# Point mutants of a nanobody against a Paenibacillus NlpC/P60 protein

The target was an NlpC/P60 domain-containing protein from Paenibacillus.

Target sequence: MRIKTCRSVAPSRVKQMLIYANRFVGMQYRKHPPRLEIDCSQFTRMVFAKIGVKLPRTSGEQAELGTMVSLEELRPGDLIFYHIPDRNPIEGSVGHVAIYAGKGRMVHCLPTSNVFLTNLNKPYWKAKYLFAKRLLD

Starting nanobody (VHH), numbered sequentially along the chain: QVQLVESGGGMVQPGGSLRLSCAASGFTFSNYLMSWVRRAPGKGPEWVSTIDPDDGFTNYADSVKGRFTISRDNAKNTLYLQMNSLKPEDTALYYCAAFNERTLLQHWGQGTQVTVSS

Backbone model:
Amino acid sequence: MRIKTCRSVAPSRVKQMLIYANRFVGMQYRKHPPRLEIDCSQFTRMVFAKIGVKLPRTSGEQAELGTMVSLEELRPGDLIFYHIPDRNPIEGSVGHVAIYAGKGRMVHCLPTSNVFLTNLNKPYWKAKYLFAKRLLD
Amino acid sequence: QVQLVESGGGMVQPGGSLRLSCAASGFTFSNYLMSWVRRAPGKGPEWVSTIDPDDGFTNYADSVKGRFTISRDNAKNTLYLQMNSLKPEDTALYYCAAFNERTLLQHWGQGTQVTVSS
């Protein structure tokens, strides 16, 4: 089922989803990693599928879903969208998506299938921020 | 020439401690996420810990939380792993790994052996 607006989801299920997402941190170094070449939007798809939420394939399509939220209003489970000029030179285009994990951190997958827990306020990421979307409420 | 050279491994009894070091050269150490990765006998690589180059945020595998502490000294181009309360399950070849989140470049060391047995 596609989400065009926020879905009502119990807080405990969002917490379960984020516990699942955090298990992928360091997956590039694990014994017998999945035979998946995953990017940022495939990672969000895998994580949201854990709670039965189906996301579209691309970060740009994912960015069209949910309700706009400010950085000050972020809740764990919100999606954060970034412009990455090296990936798409069109100014303002969506090139990366991450999942807000609380406490000023995001969990996200870089193109080489590297999953990290990263501070939103790092200058590199702060400069590339576009907007955030809430899909689970 | 990029180099990562691990040291400080050895034999220790269960409950003991070791401190690993990784000396880096040939790249701008302060721009890299630094990780420890280990490989137990007959097993594949297992991620242990990562430390962020900018804010120093640390993250650990569940199996080592509370026992291991990752740290870095950018002035000395050196990564550290303090390992306390060692268990036989910690026996492995420990590797230093570097990753640049901007360029996606990655570097590996050759490893240092840690053996925990009575």

All structures and effects described here came from structure prediction, and none was measured.

## 1. Mutant L33Y

L33Y, in CDR1, was predicted to improve binding over the starting design. Leu33 had rested against target Phe116. Tyrosine kept that contact and added hydrogen bonds to target Thr118 and Lys122, so the gain plausibly came from pairing a ring with a polar tip. This mutant became the running best.

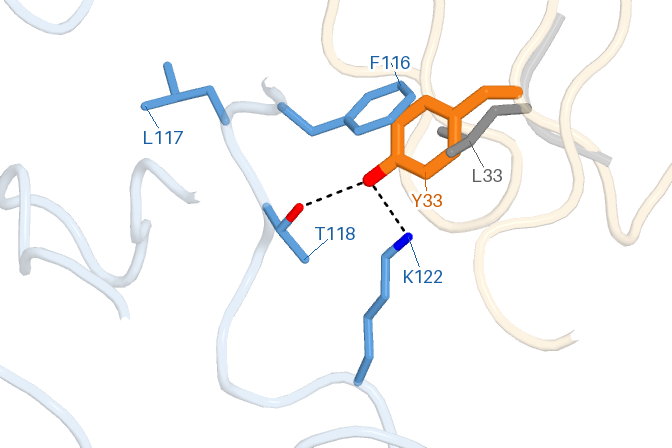
L33Y with the old side chain in gray, the new one in orange, and target Phe116, Leu117, Thr118 and Lys122 in blue. The close-ups each come from a single predicted structure, whose polar contacts are dashed; the description keeps to bonds found in a majority of the models.

## 2. Mutant R102E

The CDR3 charge reversal R102E was disfavored by the calculation and was not kept. Both side chains lay against target Tyr124, and the mutant even added contacts from binder Pro45 to target Tyr29 and from binder Asp52 to target Arg105. The contacts did not explain the loss, although a cation generally suits an aromatic face better than a carboxylate does.

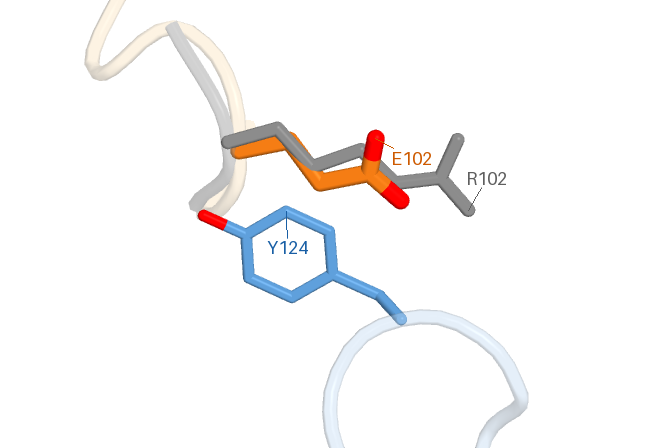
R102E beside target Tyr124.

## 3. Mutant F99H

F99H, in CDR3, was expected to give a much weaker binder than the running best. Phe99 had nestled among target Leu110, Asn114 and Phe116, whereas the mutant could not be placed reliably on the target. The smaller, more polar histidine was probably a poor match for this largely nonpolar patch, and Phe99 stayed.

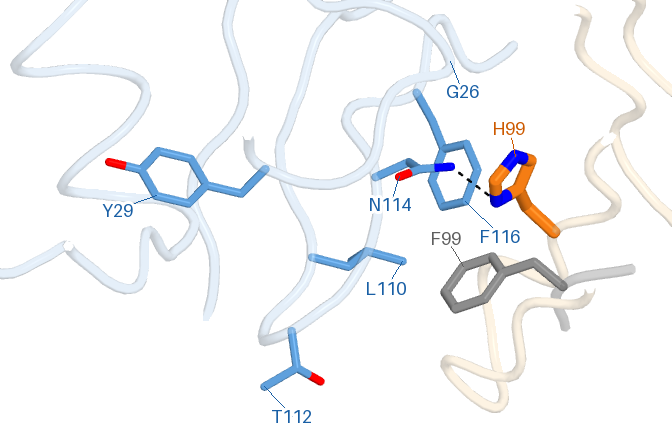
F99H with nearby target residues, including Leu110, Asn114 and Phe116.

## 4. Mutant T50F

The CDR2 mutation T50F was predicted to impair binding severely and was discarded. Thr50 had only grazed target Phe116, and with phenylalanine the modelled complex became uncertain. A light contact need not mean spare room, and the ring may have been too bulky for the site.

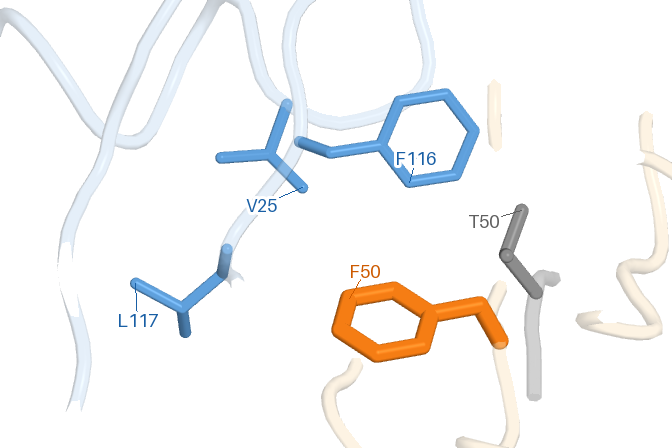
T50F near target Val25, Phe116 and Leu117.

## 5. Mutant D55E

With D55E in CDR2, the nanobody was predicted to bind far more weakly. Asp55 had formed a salt bridge with target Arg105 and a hydrogen bond to target Asn119, but the mutant had no dependable binding geometry. Since the charge was unchanged, the extra methylene may have put the carboxylate out of position. Asp55 was retained.

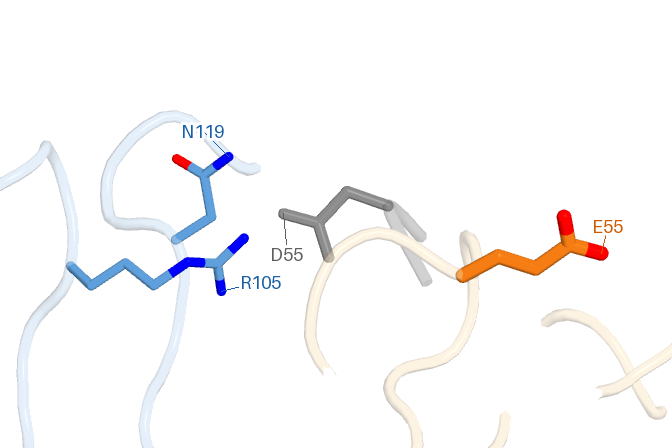
D55E, laid onto the earlier design's pose, with target Arg105 and Asn119.

## 6. Mutant L104M

The CDR3 mutant L104M was expected to be a weaker binder and was set aside. Leu104 had contacted target Pro111. Methionine reached both Pro111 and target Leu110, and binder Pro45 gained a contact with target Arg30. These additions did not account for the result, though ordering a more flexible side chain may have carried a cost.

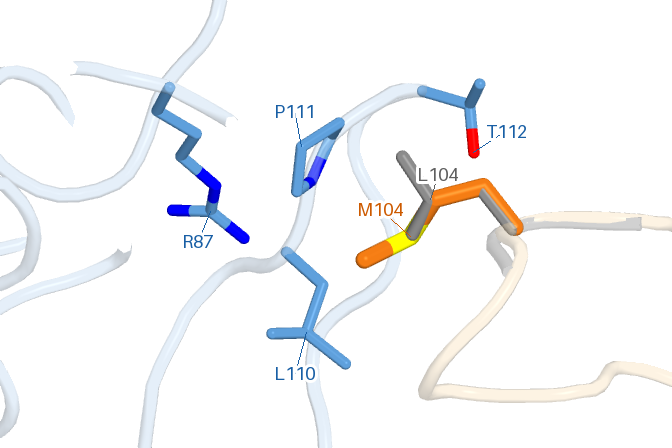
L104M with target Arg87, Leu110, Pro111 and Thr112.

## 7. Mutant S35P

The calculation strongly disfavored S35P, at the end of CDR1. Ser35 had made only glancing contact with target Tyr29, and the mutant's placement was unreliable. Proline removes a backbone hydrogen-bond donor and restricts the chain, so it may have disturbed the nanobody's own strand. The running best was unchanged.

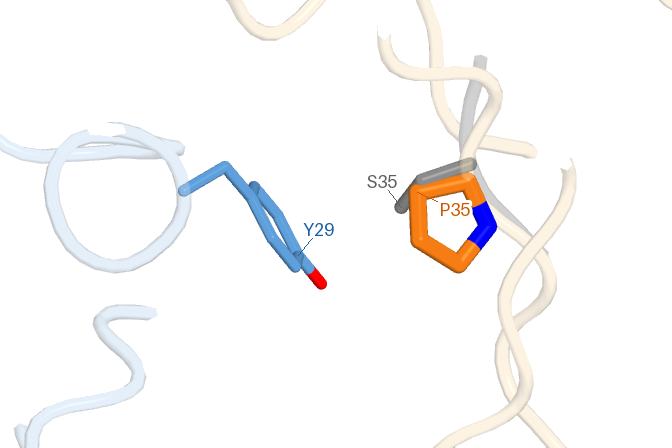
S35P next to target Tyr29.

## 8. Mutant F57Y

The CDR2 mutant F57Y was predicted to bind more tightly and became the running best, carrying L33Y with it. Tyrosine lay against target Arg105 and Leu117, as phenylalanine had, while binder Ser35 settled against target Tyr29. The hydroxyl made no new hydrogen bond, leaving the cause unclear, although a more polar ring might suit the neighboring arginine.

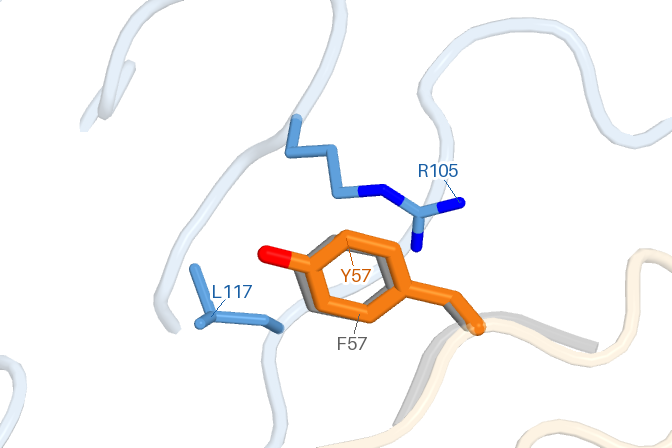
F57Y with target Arg105 and Leu117.

## 9. Mutant R102E

R102E, now made in the L33Y/F57Y background, was again predicted to impair binding. Glutamate kept the contact with target Tyr124, and binder Pro45 gained one with target Tyr29. The contacts again offered no explanation, but agreement across two backgrounds supported a preference for Arg102, which was kept.

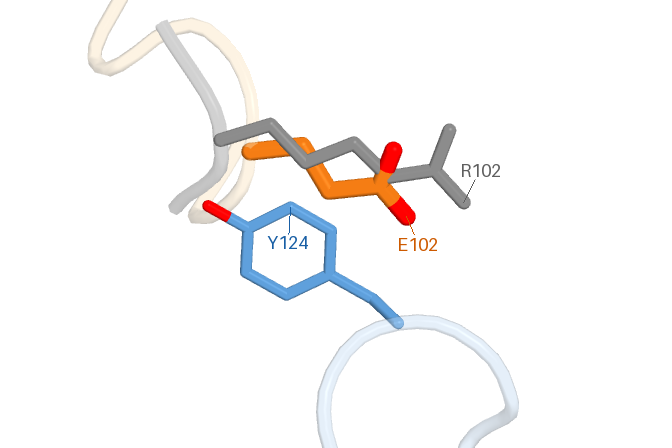
R102E and target Tyr124.

## 10. Mutant D52N

D52N, in CDR2, was favored by the calculation and joined L33Y and F57Y in the running best. Asp52 had formed salt bridges with target Arg105 and Lys122, which asparagine exchanged for a hydrogen bond to the backbone of target Leu117. The hydrogen bond to target Asn119 passed from binder Asp55 to Asp54, and binder Tyr33 lost its bond to Lys122.

Unlike a carboxylate, an amide can donate a hydrogen bond. That may have been worth more here than the charge, since other acidic binder residues already paired with Arg105 and Lys122.

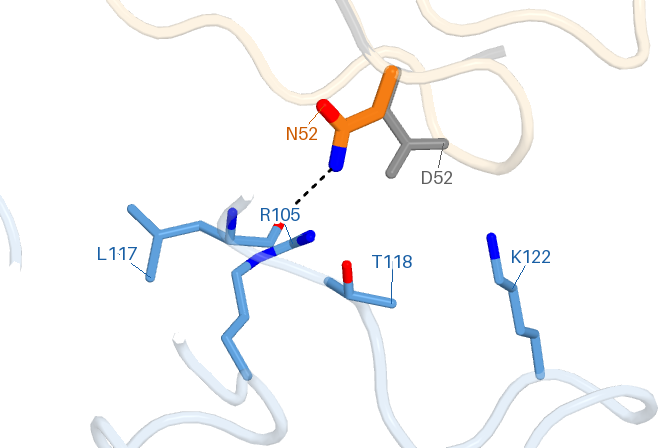
D52N among target Arg105, Leu117, Thr118 and Lys122.

## 11. Mutant D54Q

D54Q, also in CDR2, was expected to yield a far weaker binder and was dropped. Asp54 had hydrogen-bonded to target Asn119 and lain against target Lys122 in a salt bridge. No trustworthy arrangement emerged for the mutant. Glutamine is both neutral and longer, and either difference could have been responsible.

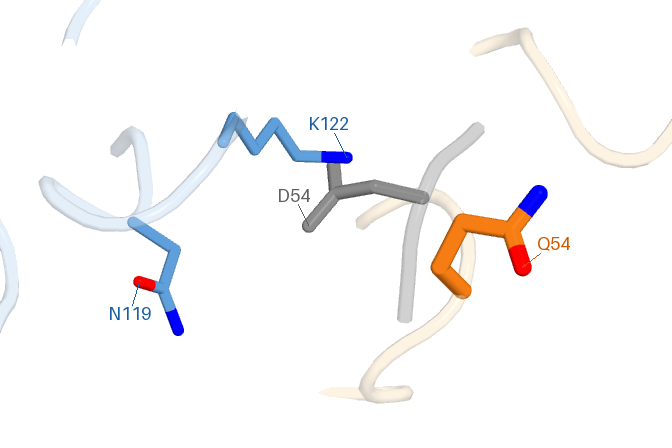
D54Q beside target Asn119 and Lys122.

## 12. Mutant E101D

The CDR3 mutation E101D was predicted to impair binding greatly. Aspartate nevertheless kept both the salt bridge with target Lys122 and the hydrogen bond to target Trp125, while the bond to target Asn119 returned from binder Asp54 to Asp55. So large a loss was not evident from the contacts, but the shorter side chain may have reached its partners only under strain. Glu101 remained.

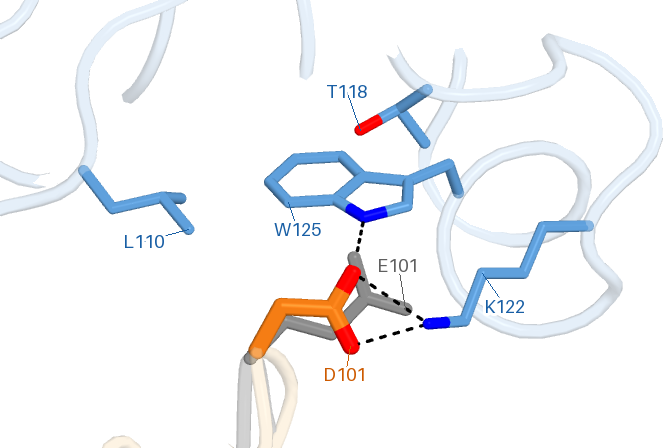
E101D with target Leu110, Thr118, Lys122 and Trp125.

## 13. Mutant D55N

D55N was heavily disfavored by the calculation and was not carried forward. In the running best, Asp55 of CDR2 formed a salt bridge with target Arg105, whereas the mutant's position on the target was uncertain. Together with D55E, this suggested that the site needed both the charge and the short reach of aspartate.

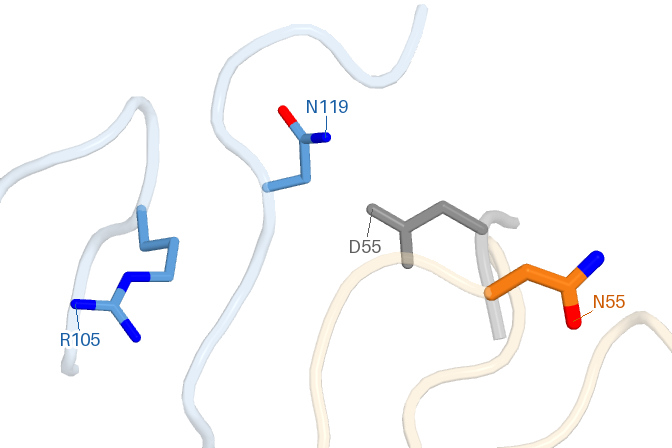
D55N near target Arg105 and Asn119.

## 14. Mutant L104I

The CDR3 mutant L104I was predicted to bind much more weakly, so Leu104 stayed. Isoleucine touched target Thr112 in place of Pro111, and binder Pro45 lost its contact with target Lys31. As methionine had also been disfavored, the shape of leucine appeared to matter beyond its hydrophobicity.

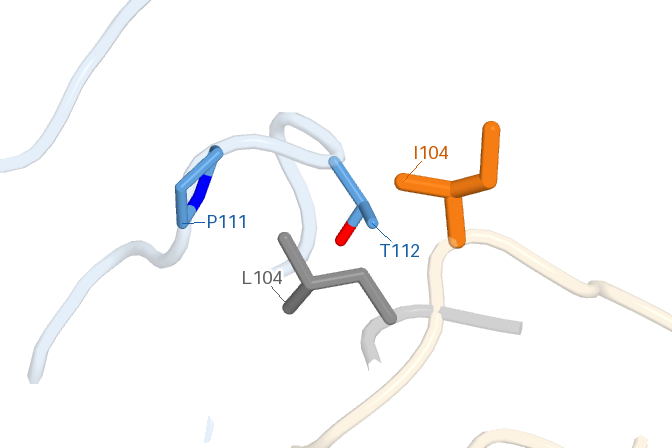
L104I beside target Pro111 and Thr112.

## 15. Mutant Y57D

A far weaker binder was expected from Y57D, in CDR2. Tyr57 had covered target Arg105 and Leu117, and with aspartate the complex could not be modelled with confidence. Although an acid could in principle pair with arginine, the broad surface shared by phenylalanine and tyrosine seemed more important. Tyr57 was kept.

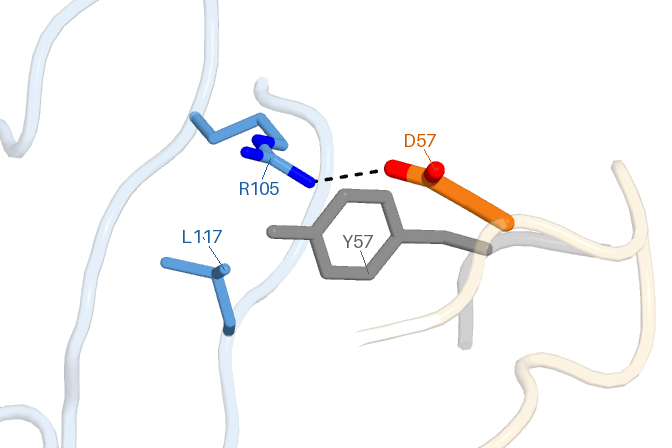
Y57D with target Arg105 and Leu117.

## 16. Mutant Y33F

Y33F, in CDR1, was predicted to impair binding and was not adopted. Phenylalanine preserved the contact with target Phe116 but lost the hydrogen bond to target Thr118, and binder Pro45 no longer met target Lys31. Because only the hydroxyl was removed, that group probably supplied at least part of the benefit of L33Y.

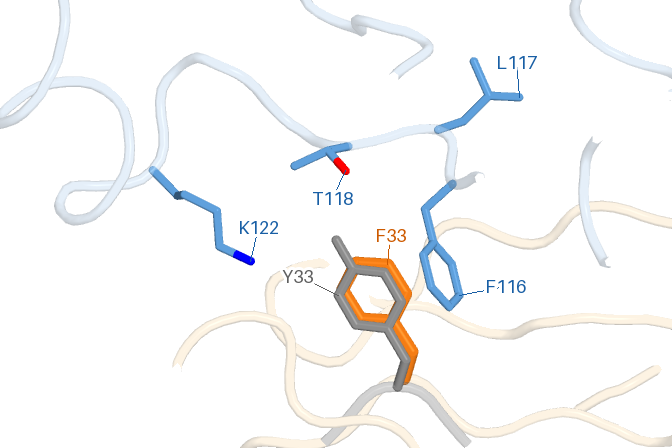
Y33F with target Phe116, Leu117, Thr118 and Lys122.

## The best design and the target's preferences

The best design combined L33Y, D52N and F57Y. It was predicted to bind far more tightly than the starting nanobody, and its interface was modelled with moderate confidence.

Final sequence: QVQLVESGGGMVQPGGSLRLSCAASGFTFSNYYMSWVRRAPGKGPEWVSTINPDDGYTNYADSVKGRFTISRDNAKNTLYLQMNSLKPEDTALYYCAAFNERTLLQHWGQGTQVTVSS

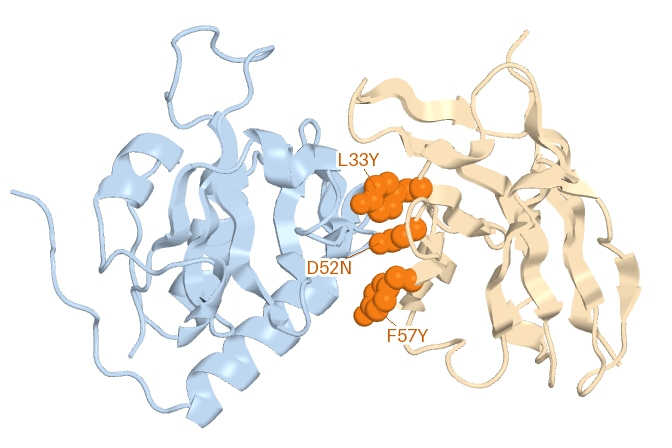
The whole final complex, with the target in pale blue, the binder in pale orange, and the side chains changed by L33Y, D52N and F57Y as orange spheres.

The predictions favored aromatic binder residues over the target's strands: Phe99 against Leu110, Asn114 and Phe116, Tyr57 against Arg105 and Leu117, and Tyr33 against Phe116 with a hydrogen bond to Thr118. Around these, they favored acids of particular lengths, with binder Asp55 at target Arg105 and binder Asp54 and Glu101 at target Lys122. Binder position 52 did better with a neutral amide bonded to the target backbone.

In CDR3, Arg102 was preferred beside target Tyr124, and Leu104 against target Pro111. Framework residues Val37, Trp47 and Trp108 contacted target Tyr29 in both the starting and final models, but were not varied.

The calculations argued against replacing the rings at binder positions 57 and 99 with smaller polar groups, resizing or neutralizing the acids at 54, 55 and 101 in the ways tested, and reshaping Leu104. They also disfavored a bulky ring at 50, proline at 35 and glutamate at 102. Neither a chemically conservative mutation nor added contacts ensured a better prediction.